# Substitutions in a minibinder against NADH-quinone oxidoreductase subunit C

The target was NADH-quinone oxidoreductase subunit C from Chloroflexota.

Target sequence: MVENNNNGDKSPEEMVTLDEKGQFLEQTVPGLLSSYEIEIGRSSDTLALIIDPKDLLGIFNILKHDSQTYFDFLVCISVVDYIEYIQIVYHLLSTTKQHKLVVKADLDAGQPSISSLTSLWLGADWYEREGHDLFGVWFEGHPNLEPLLLYEGFEGHPGLKSYPLPEYKEW

Starting binder: DFKKRILEEFEEAAKSFPGNEELKERFLKYFKLGKMFVEDEEELRKYKKKLIRNLKEQLRAYLNQ

All structures and binding outcomes here were predicted by computation, not measured.

## Tyr30Leu and Glu57Val

The first variant put leucine in place of the binder's Tyr30 and valine in place of Glu57. Tyr30 had packed against target Leu134, Leu149 and Pro158, and Glu57 against target Trp126.

The pair appeared detrimental to predicted binding, so the starting design remained the reference, the best so far. No reliable pose emerged. Leucine may have been too small to span the tyrosine's three partners.

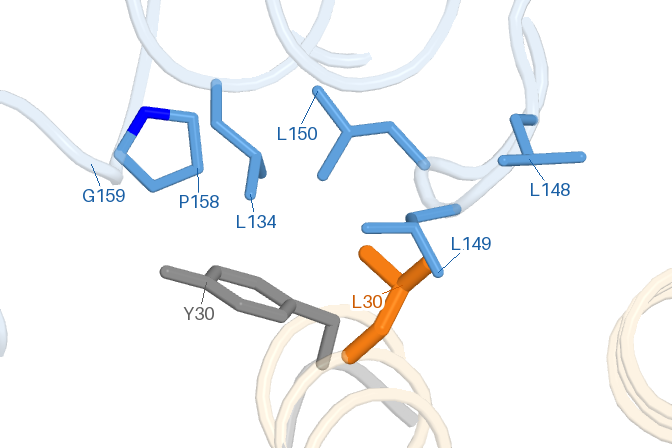
Tyr30Leu overlaid on the reference pose near Leu134, Leu149 and Pro158, with the old side chain gray, the new one orange and target residues blue. Here and below, any dashes link polar atoms that lie close in one sampled model; a bond that most other predictions lack is treated as absent in the text.

## Phe27Leu and Val38Lys

Leucine went in place of Phe27, which lay against target Leu148 and Leu149, and lysine in place of Val38, a loop residue against target Tyr151.

The prediction flagged a possible affinity loss, with no trustworthy placement of the binder. Shrinking one nonpolar contact and charging another could each have contributed.

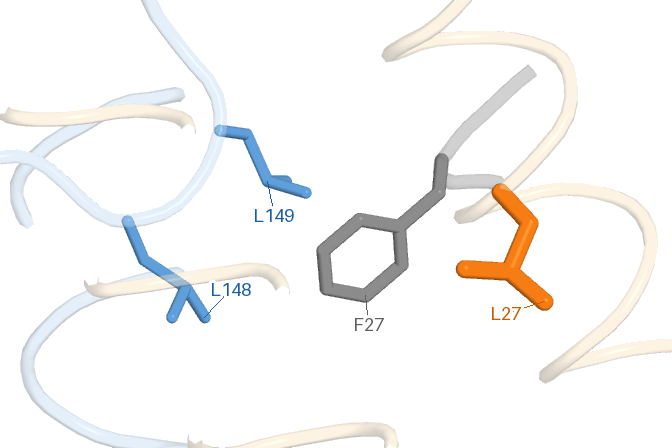
Phe27Leu overlaid on the reference pose, with target Leu148 and Leu149.

## Arg26Met and Lys50Leu

This variant had methionine in place of Arg26 and leucine in place of Lys50. The arginine had formed a salt bridge with target Glu130, and the lysine a hydrogen bond to the backbone of target Leu150.

Together they gave a compromised predicted affinity and an uncertain pose. Neither new side chain could donate a hydrogen bond, a plausible cause.

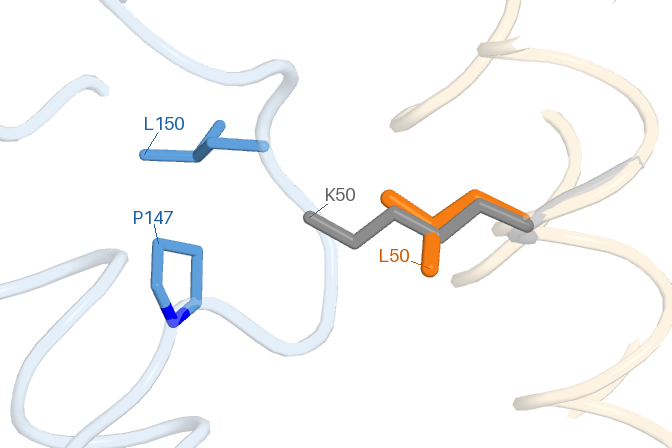
Lys50Leu overlaid on the reference pose, with target Pro147 and Leu150.

## Arg26Phe and Phe27Tyr

Phenylalanine in place of Arg26, the partner of target Glu130, came with tyrosine in place of Phe27, the neighbor of target Leu148 and Leu149.

These appeared inconsequential for predicted binding and were not kept. Phe26 packed against target Glu130, Leu134 and Leu149, Tyr27 retained both leucine contacts, and binder Ala61 reached target Trp126. The extra packing may have offset the missing salt bridge.

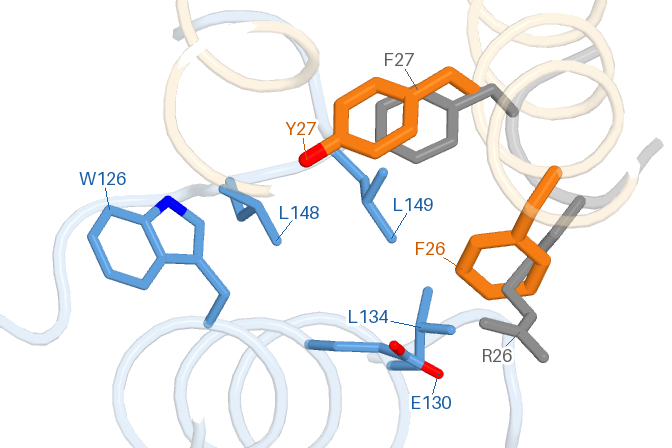
Arg26Phe and Phe27Tyr with target Trp126, Glu130, Leu134, Leu148 and Leu149.

## Leu33Ser, Met36Arg and Leu51His

Serine went in place of Leu33, arginine in place of Met36 and histidine in place of Leu51. Leu33 had touched target Phe154 and Pro158, Met36 target Pro166, and Leu51 target Leu149.

The trio was flagged for a possible loss of predicted affinity, and the binder could not be placed with confidence. Three polar groups probably made poor partners for these nonpolar surfaces.

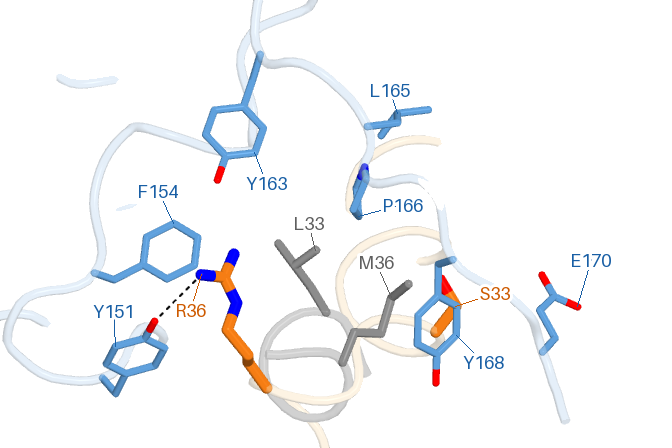
Met36Arg and Leu33Ser near target Phe154, Leu165 and Pro166.

## Arg26Met, Leu33Gln and Tyr47His

Methionine in place of Arg26, at target Glu130, was combined with glutamine in place of Leu33, at target Phe154 and Pro158, and histidine in place of Tyr47. That tyrosine had hydrogen-bonded to the target's Leu149 backbone and packed against Leu150 and Tyr151.

The resulting affinity was predicted to be weaker. With three contacts altered and no dependable pose, the cause could not be assigned.

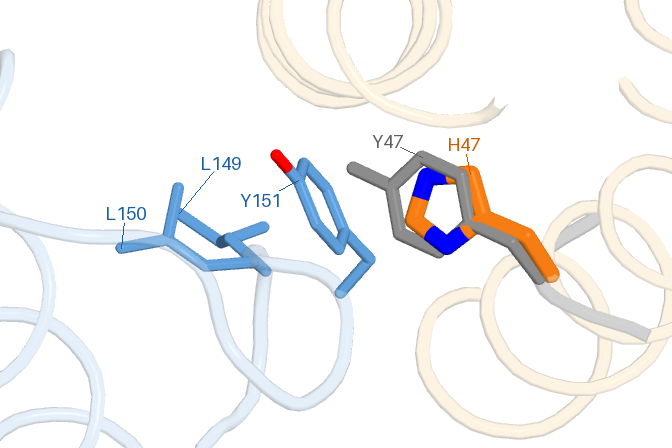
Tyr47His overlaid on the reference pose, with target Leu149, Leu150 and Tyr151.

## Arg26Ile and Gly34Met

Isoleucine went in place of Arg26, the salt-bridge partner of target Glu130, and methionine in place of Gly34, which only grazed target Tyr151.

The substitutions appeared to harm modelled binding and left the pose unresolved. Isoleucine offered neither arginine's charge nor phenylalanine's broad face, which may have mattered.

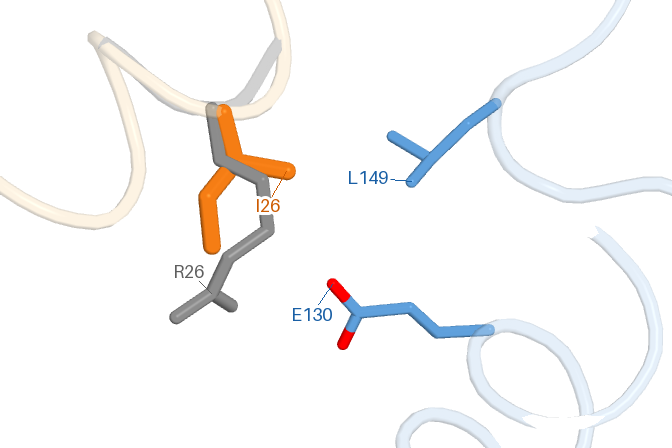
Arg26Ile overlaid on the reference pose, with target Glu130 and Leu149.

## Met36Glu, Leu51Ile and Gln58Glu

This variant carried glutamate in place of both Met36 and Gln58, and isoleucine in place of Leu51. The old residues had rested on target Pro166, Trp126 and Leu149, respectively.

A possible affinity loss was predicted, without a convincing pose. Carboxylates are costly to strip of water, and neither proline nor tryptophan offered a countercharge.

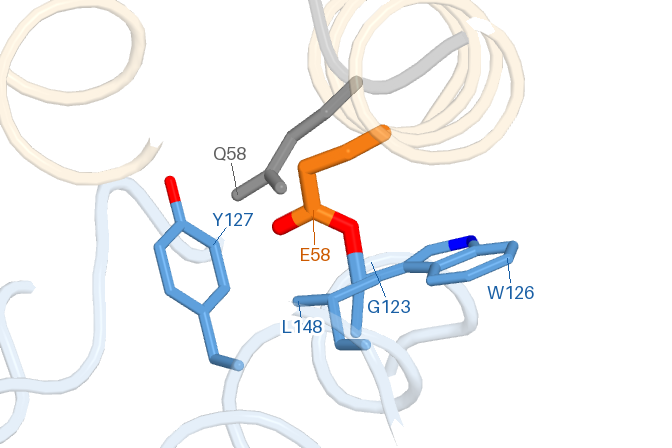
Gln58Glu with target Gly123, Trp126, Tyr127 and Leu148.

## Phe27Gln, Lys29Met and Lys50Ile

Glutamine went in place of Phe27, methionine in place of Lys29 and isoleucine in place of Lys50. Phe27 had covered target Leu148 and Leu149, Lys50 had bonded to the target's Leu150 backbone, and Lys29 had no steady partner.

Introduced together, they lowered the expected affinity and gave no credible pose. Losing the ring and the hydrogen-bond donor seemed likelier causes than the change at 29.

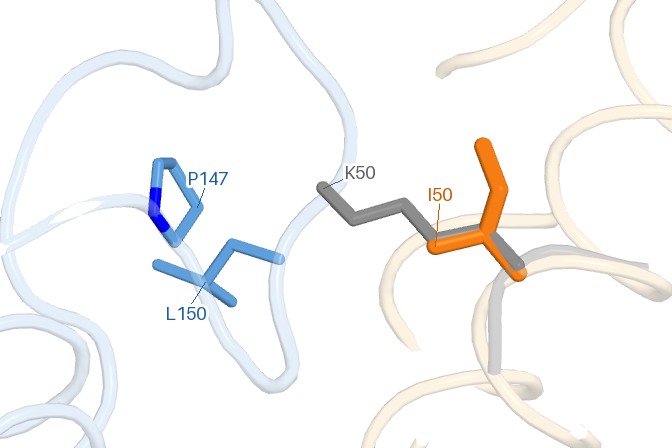
Lys50Ile overlaid on the reference pose, with target Pro147 and Leu150.

## Phe37Tyr and Lys50His

Tyrosine in place of Phe37, which sat among target Tyr151, Phe154 and Pro166, accompanied histidine in place of Lys50, the donor to the target's Leu150 backbone.

The pair appeared unfavorable for predicted binding, and the pose was uncertain. Histidine may have lacked lysine's reach, or the added hydroxyl may have fitted poorly.

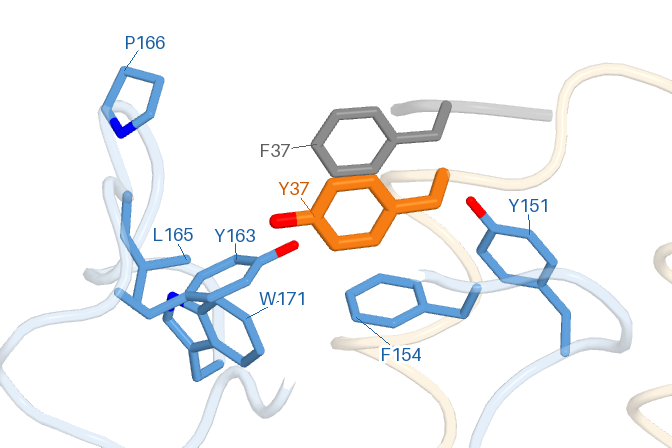
Phe37Tyr with target Tyr151, Phe154, Tyr163 and Pro166.

## Leu23Ile and Tyr30His

Isoleucine went in place of Leu23, which had no steady target contact, and histidine in place of Tyr30, which lay on target Leu134, Leu149 and Pro158.

The prediction flagged a possible affinity gain, and this variant became the reference. His30 kept both leucine contacts and hydrogen-bonded to target Glu130, while Ile23 brushed target Tyr127. Binder Arg26 added a hydrogen bond to the target's Ile77 backbone and packing on Tyr127, and binder Phe37 reached target Tyr163. These added contacts may explain the gain, though neither substitution was tested alone.

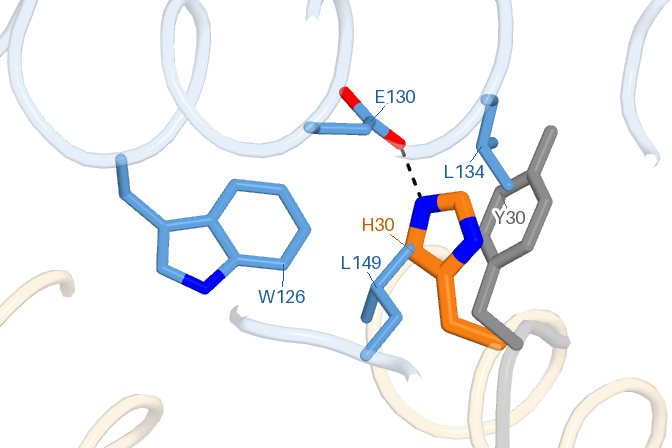
Tyr30His, the earlier binder overlaid on the variant's pose, with target Glu130, Leu134 and Leu149.

## Gly34Leu, Met36Gly and Gln58Ala

Next came leucine in place of Gly34, glycine in place of Met36 and alanine in place of Gln58. Gly34 had no steady partner, Met36 touched target Pro166, and Gln58 lay on target Trp126 while hydrogen-bonding to the target's Gly123 backbone.

The set improved predicted affinity and was carried forward. Leu34 packed against target Leu150 and Phe154, Ala58 still touched Trp126, and Gly36 made no steady contact. Binder His30 lost its hold on target Glu130. Filling the space at 34 plausibly outweighed the lost contacts.

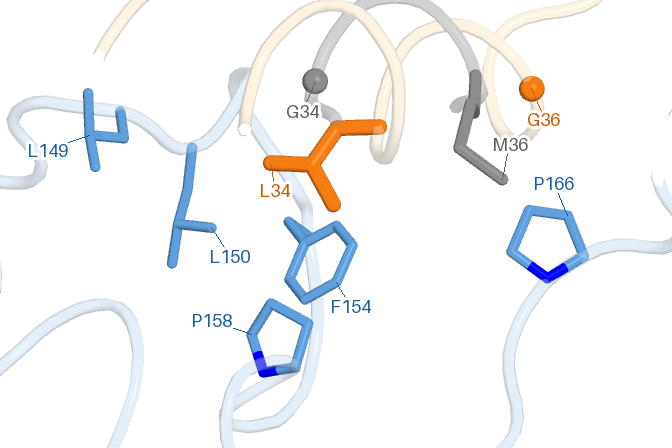
Gly34Leu and Met36Gly with target Leu150, Phe154, Pro158 and Pro166.

## His30Trp and Leu33Ile

Tryptophan went in place of His30, now against target Leu134 and Leu149, and isoleucine in place of Leu33, now against target Leu165.

The pair appeared strongly beneficial to predicted binding and entered the reference. Trp30 kept both leucines and extended to target Pro158 and Gly159, while Ile33 stayed on Leu165. Binder Arg26 gained a hydrogen bond to target Ser78 and packing on Glu130, and binder Gln65 met target Gly123. The larger ring probably filled this nonpolar patch better, although isoleucine may have contributed.

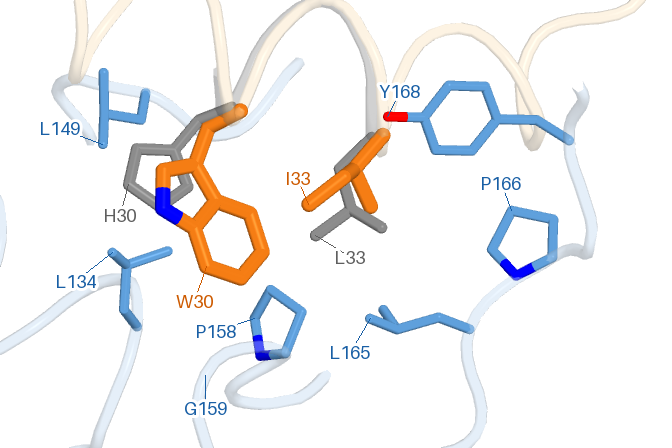
His30Trp and Leu33Ile with target Leu134, Leu149, Pro158, Gly159 and Leu165.

## Trp30Leu, Leu34Ile and Phe37Tyr

This variant had leucine in place of Trp30, isoleucine in place of Leu34 and tyrosine in place of Phe37. The old residues had jointly covered the target's Leu134, Leu149 to Tyr151, Phe154, Pro158, Gly159 and Pro166.

The flag was for a possible large drop in predicted affinity. Leu30 no longer reached Pro158 or Gly159, Ile34 traded Pro158 for Tyr151, and Tyr37 left Tyr151 but added contacts, including a hydrogen bond to the target's Pro164 backbone. Binder Arg26 lost its bond to target Ser78. As in the first variant, position 30 seemed to need a ring.

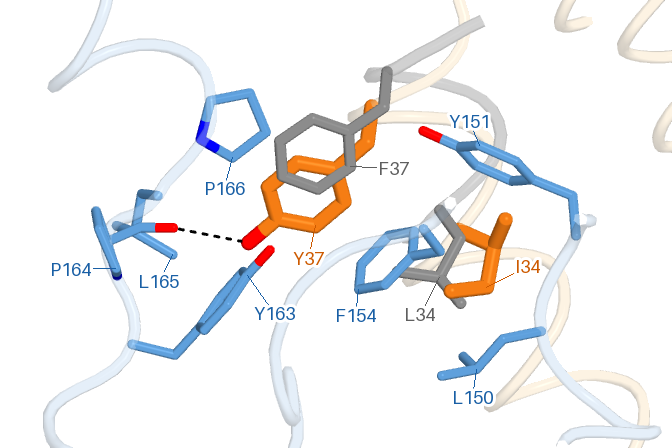
Phe37Tyr and Leu34Ile with target Leu150, Tyr151, Phe154, Pro164 and Pro166.

## Ile23Glu and Ile33Leu

Glutamate went in place of Ile23, which by now packed on target Trp126, and leucine in place of Ile33, on target Leu165.

Together they severely compromised the computed affinity. The pose shifted, neither new residue held a steady contact, and binder Arg26 lost target Ile77, Ser78 and Tyr127. Since leucine had served at 33 earlier, the charge beside Trp126 was the likelier cause.

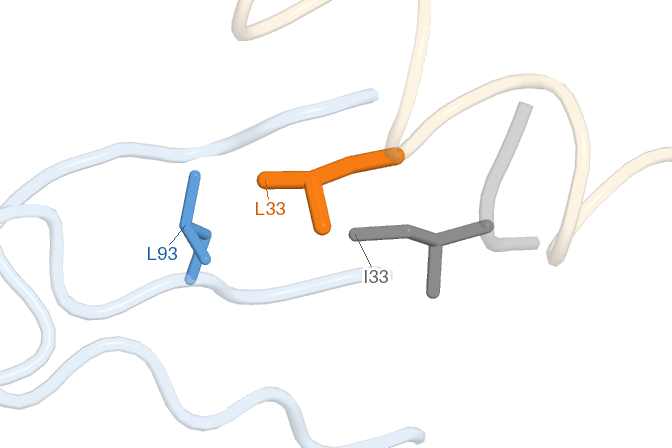
Ile33Leu, the reference overlaid on the variant's pose, with target Leu93.

## Phe37Met, Tyr47Ile and Asn54Gln

Methionine went in place of Phe37, isoleucine in place of Tyr47 and glutamine in place of Asn54. Phe37 had touched target Tyr151, Phe154 and Pro166, while Tyr47 and Asn54 had hydrogen-bonded to the target backbone at Leu149 and Leu148, respectively.

The combination appeared highly detrimental to predicted binding. Both hydrogen bonds vanished, Met37 lost Tyr151, and binder Ile33 left target Leu165. Isoleucine's side chain cannot hydrogen-bond, and glutamine's extra carbon probably misplaced its amide.

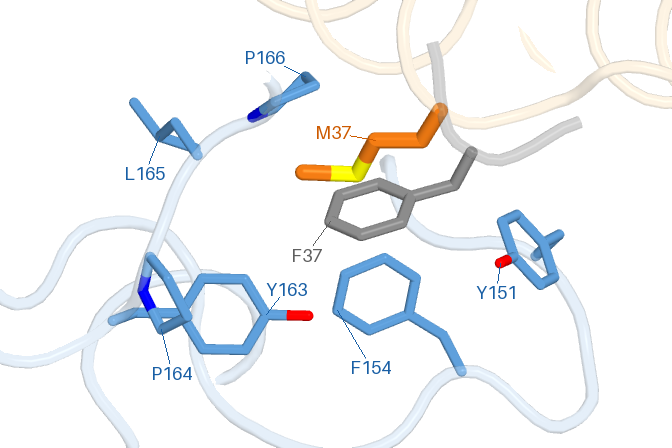
Phe37Met with target Tyr151, Phe154 and Pro166.

## Tyr47Phe and Ala58Gly

Phenylalanine in place of Tyr47, bonded to the target's Leu149 backbone, was paired with glycine in place of Ala58, on target Trp126.

The prediction flagged a possible affinity loss. Phe47 packed along target Leu149, Leu150 and Tyr151 without the hydrogen bond, and Gly58 scarcely reached Trp126. Broader packing apparently could not make up for the missing hydroxyl and methyl, and glycine may also have loosened the helix.

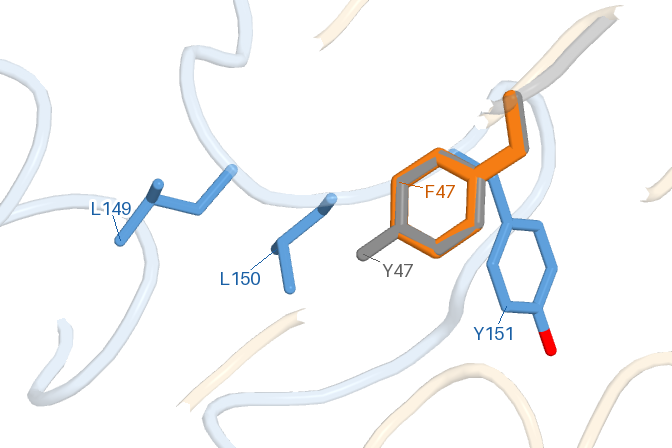
Tyr47Phe with target Leu149, Leu150 and Tyr151.

## Lys50Met and Tyr62Leu

Methionine went in place of Lys50, the donor to the target's Leu150 backbone, and leucine in place of Tyr62, which packed against target Phe73 and Val75.

These gave a much weaker predicted affinity. Met50 only skimmed target Leu148 to Tyr151, Leu62 moved to target Tyr127, and binder Arg26 and Gln65 lost target Ser78 and Leu74, respectively. Two separate anchors seemed to have loosened at once.

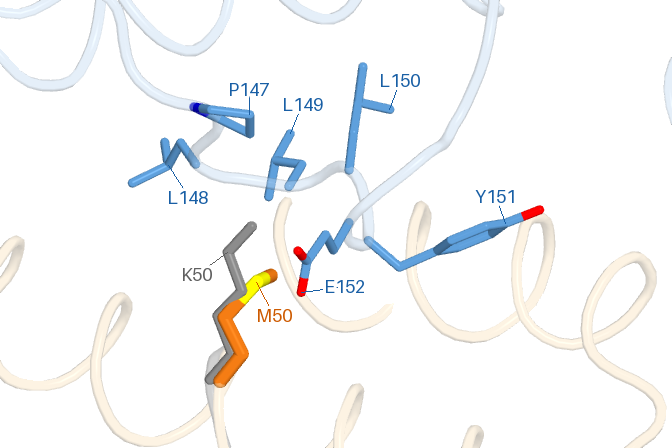
Lys50Met with target Pro147 through Glu152.

## Lys4Tyr, Phe27Gly and Tyr47Lys

Tyrosine went in place of Lys4, glycine in place of Phe27 and lysine in place of Tyr47. Lys4 had no steady target contact, Phe27 lay on target Trp126, Leu148 and Leu149, and Tyr47 bonded to the Leu149 backbone and touched target Tyr151.

The trio appeared very damaging to modelled binding. Gly27 hardly met Trp126, Lys47 kept only Tyr151, and Tyr4 merely grazed target Glu170 and Trp171. Binder Ile33 and Leu34 also lost packing. Removing two interface rings probably unseated their neighbors.

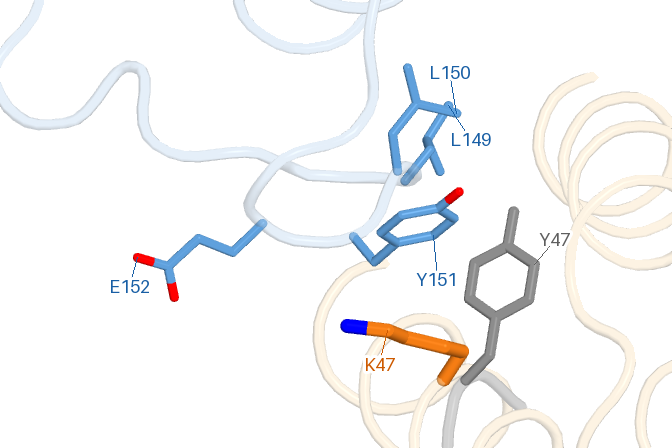
Tyr47Lys with target Leu149 through Glu152.

## What the predictions favor

The best design was the reference reached with tryptophan in place of His30 and isoleucine in place of Leu33. It differed from the start by Ile23, Trp30, Ile33, Leu34, Gly36 and Ala58, and was predicted to bind far better, with a confidently modelled interface.

Final binder: DFKKRILEEFEEAAKSFPGNEEIKERFLKWFKILKGFVEDEEELRKYKKKLIRNLKEALRAYLNQ

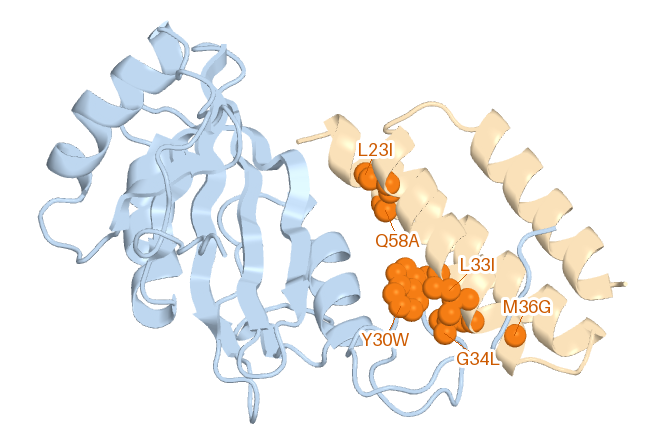
The final complex, with the target pale blue, the binder pale orange and side chains that differ from the start as orange spheres.

The predictions favored nonpolar coverage from the binder's second helix: an aromatic at 27 over target Trp126, Leu148 and Leu149, tryptophan at 30 between target Leu134 and Pro158, and Leu34 and Phe37 around target Phe154. Binder Ile23 and Ala58 suited target Trp126, Ile33 suited target Leu165, and Tyr62 covered target Phe73 and Val75.

They also favored precisely placed hydrogen-bonding groups. Binder Asn54, Tyr47 and Lys50 engaged the target backbone at Leu148, Leu149 and Leu150, respectively, while binder Arg26 tied together target Ile77, Ser78 and Glu130.

Because substitutions always came in groups, individual preferences remained inferences. On that footing, the predictions argued against leucine at 30, losing the ring at 27, replacing the backbone-binding side chains, and putting charges against the target's nonpolar patches.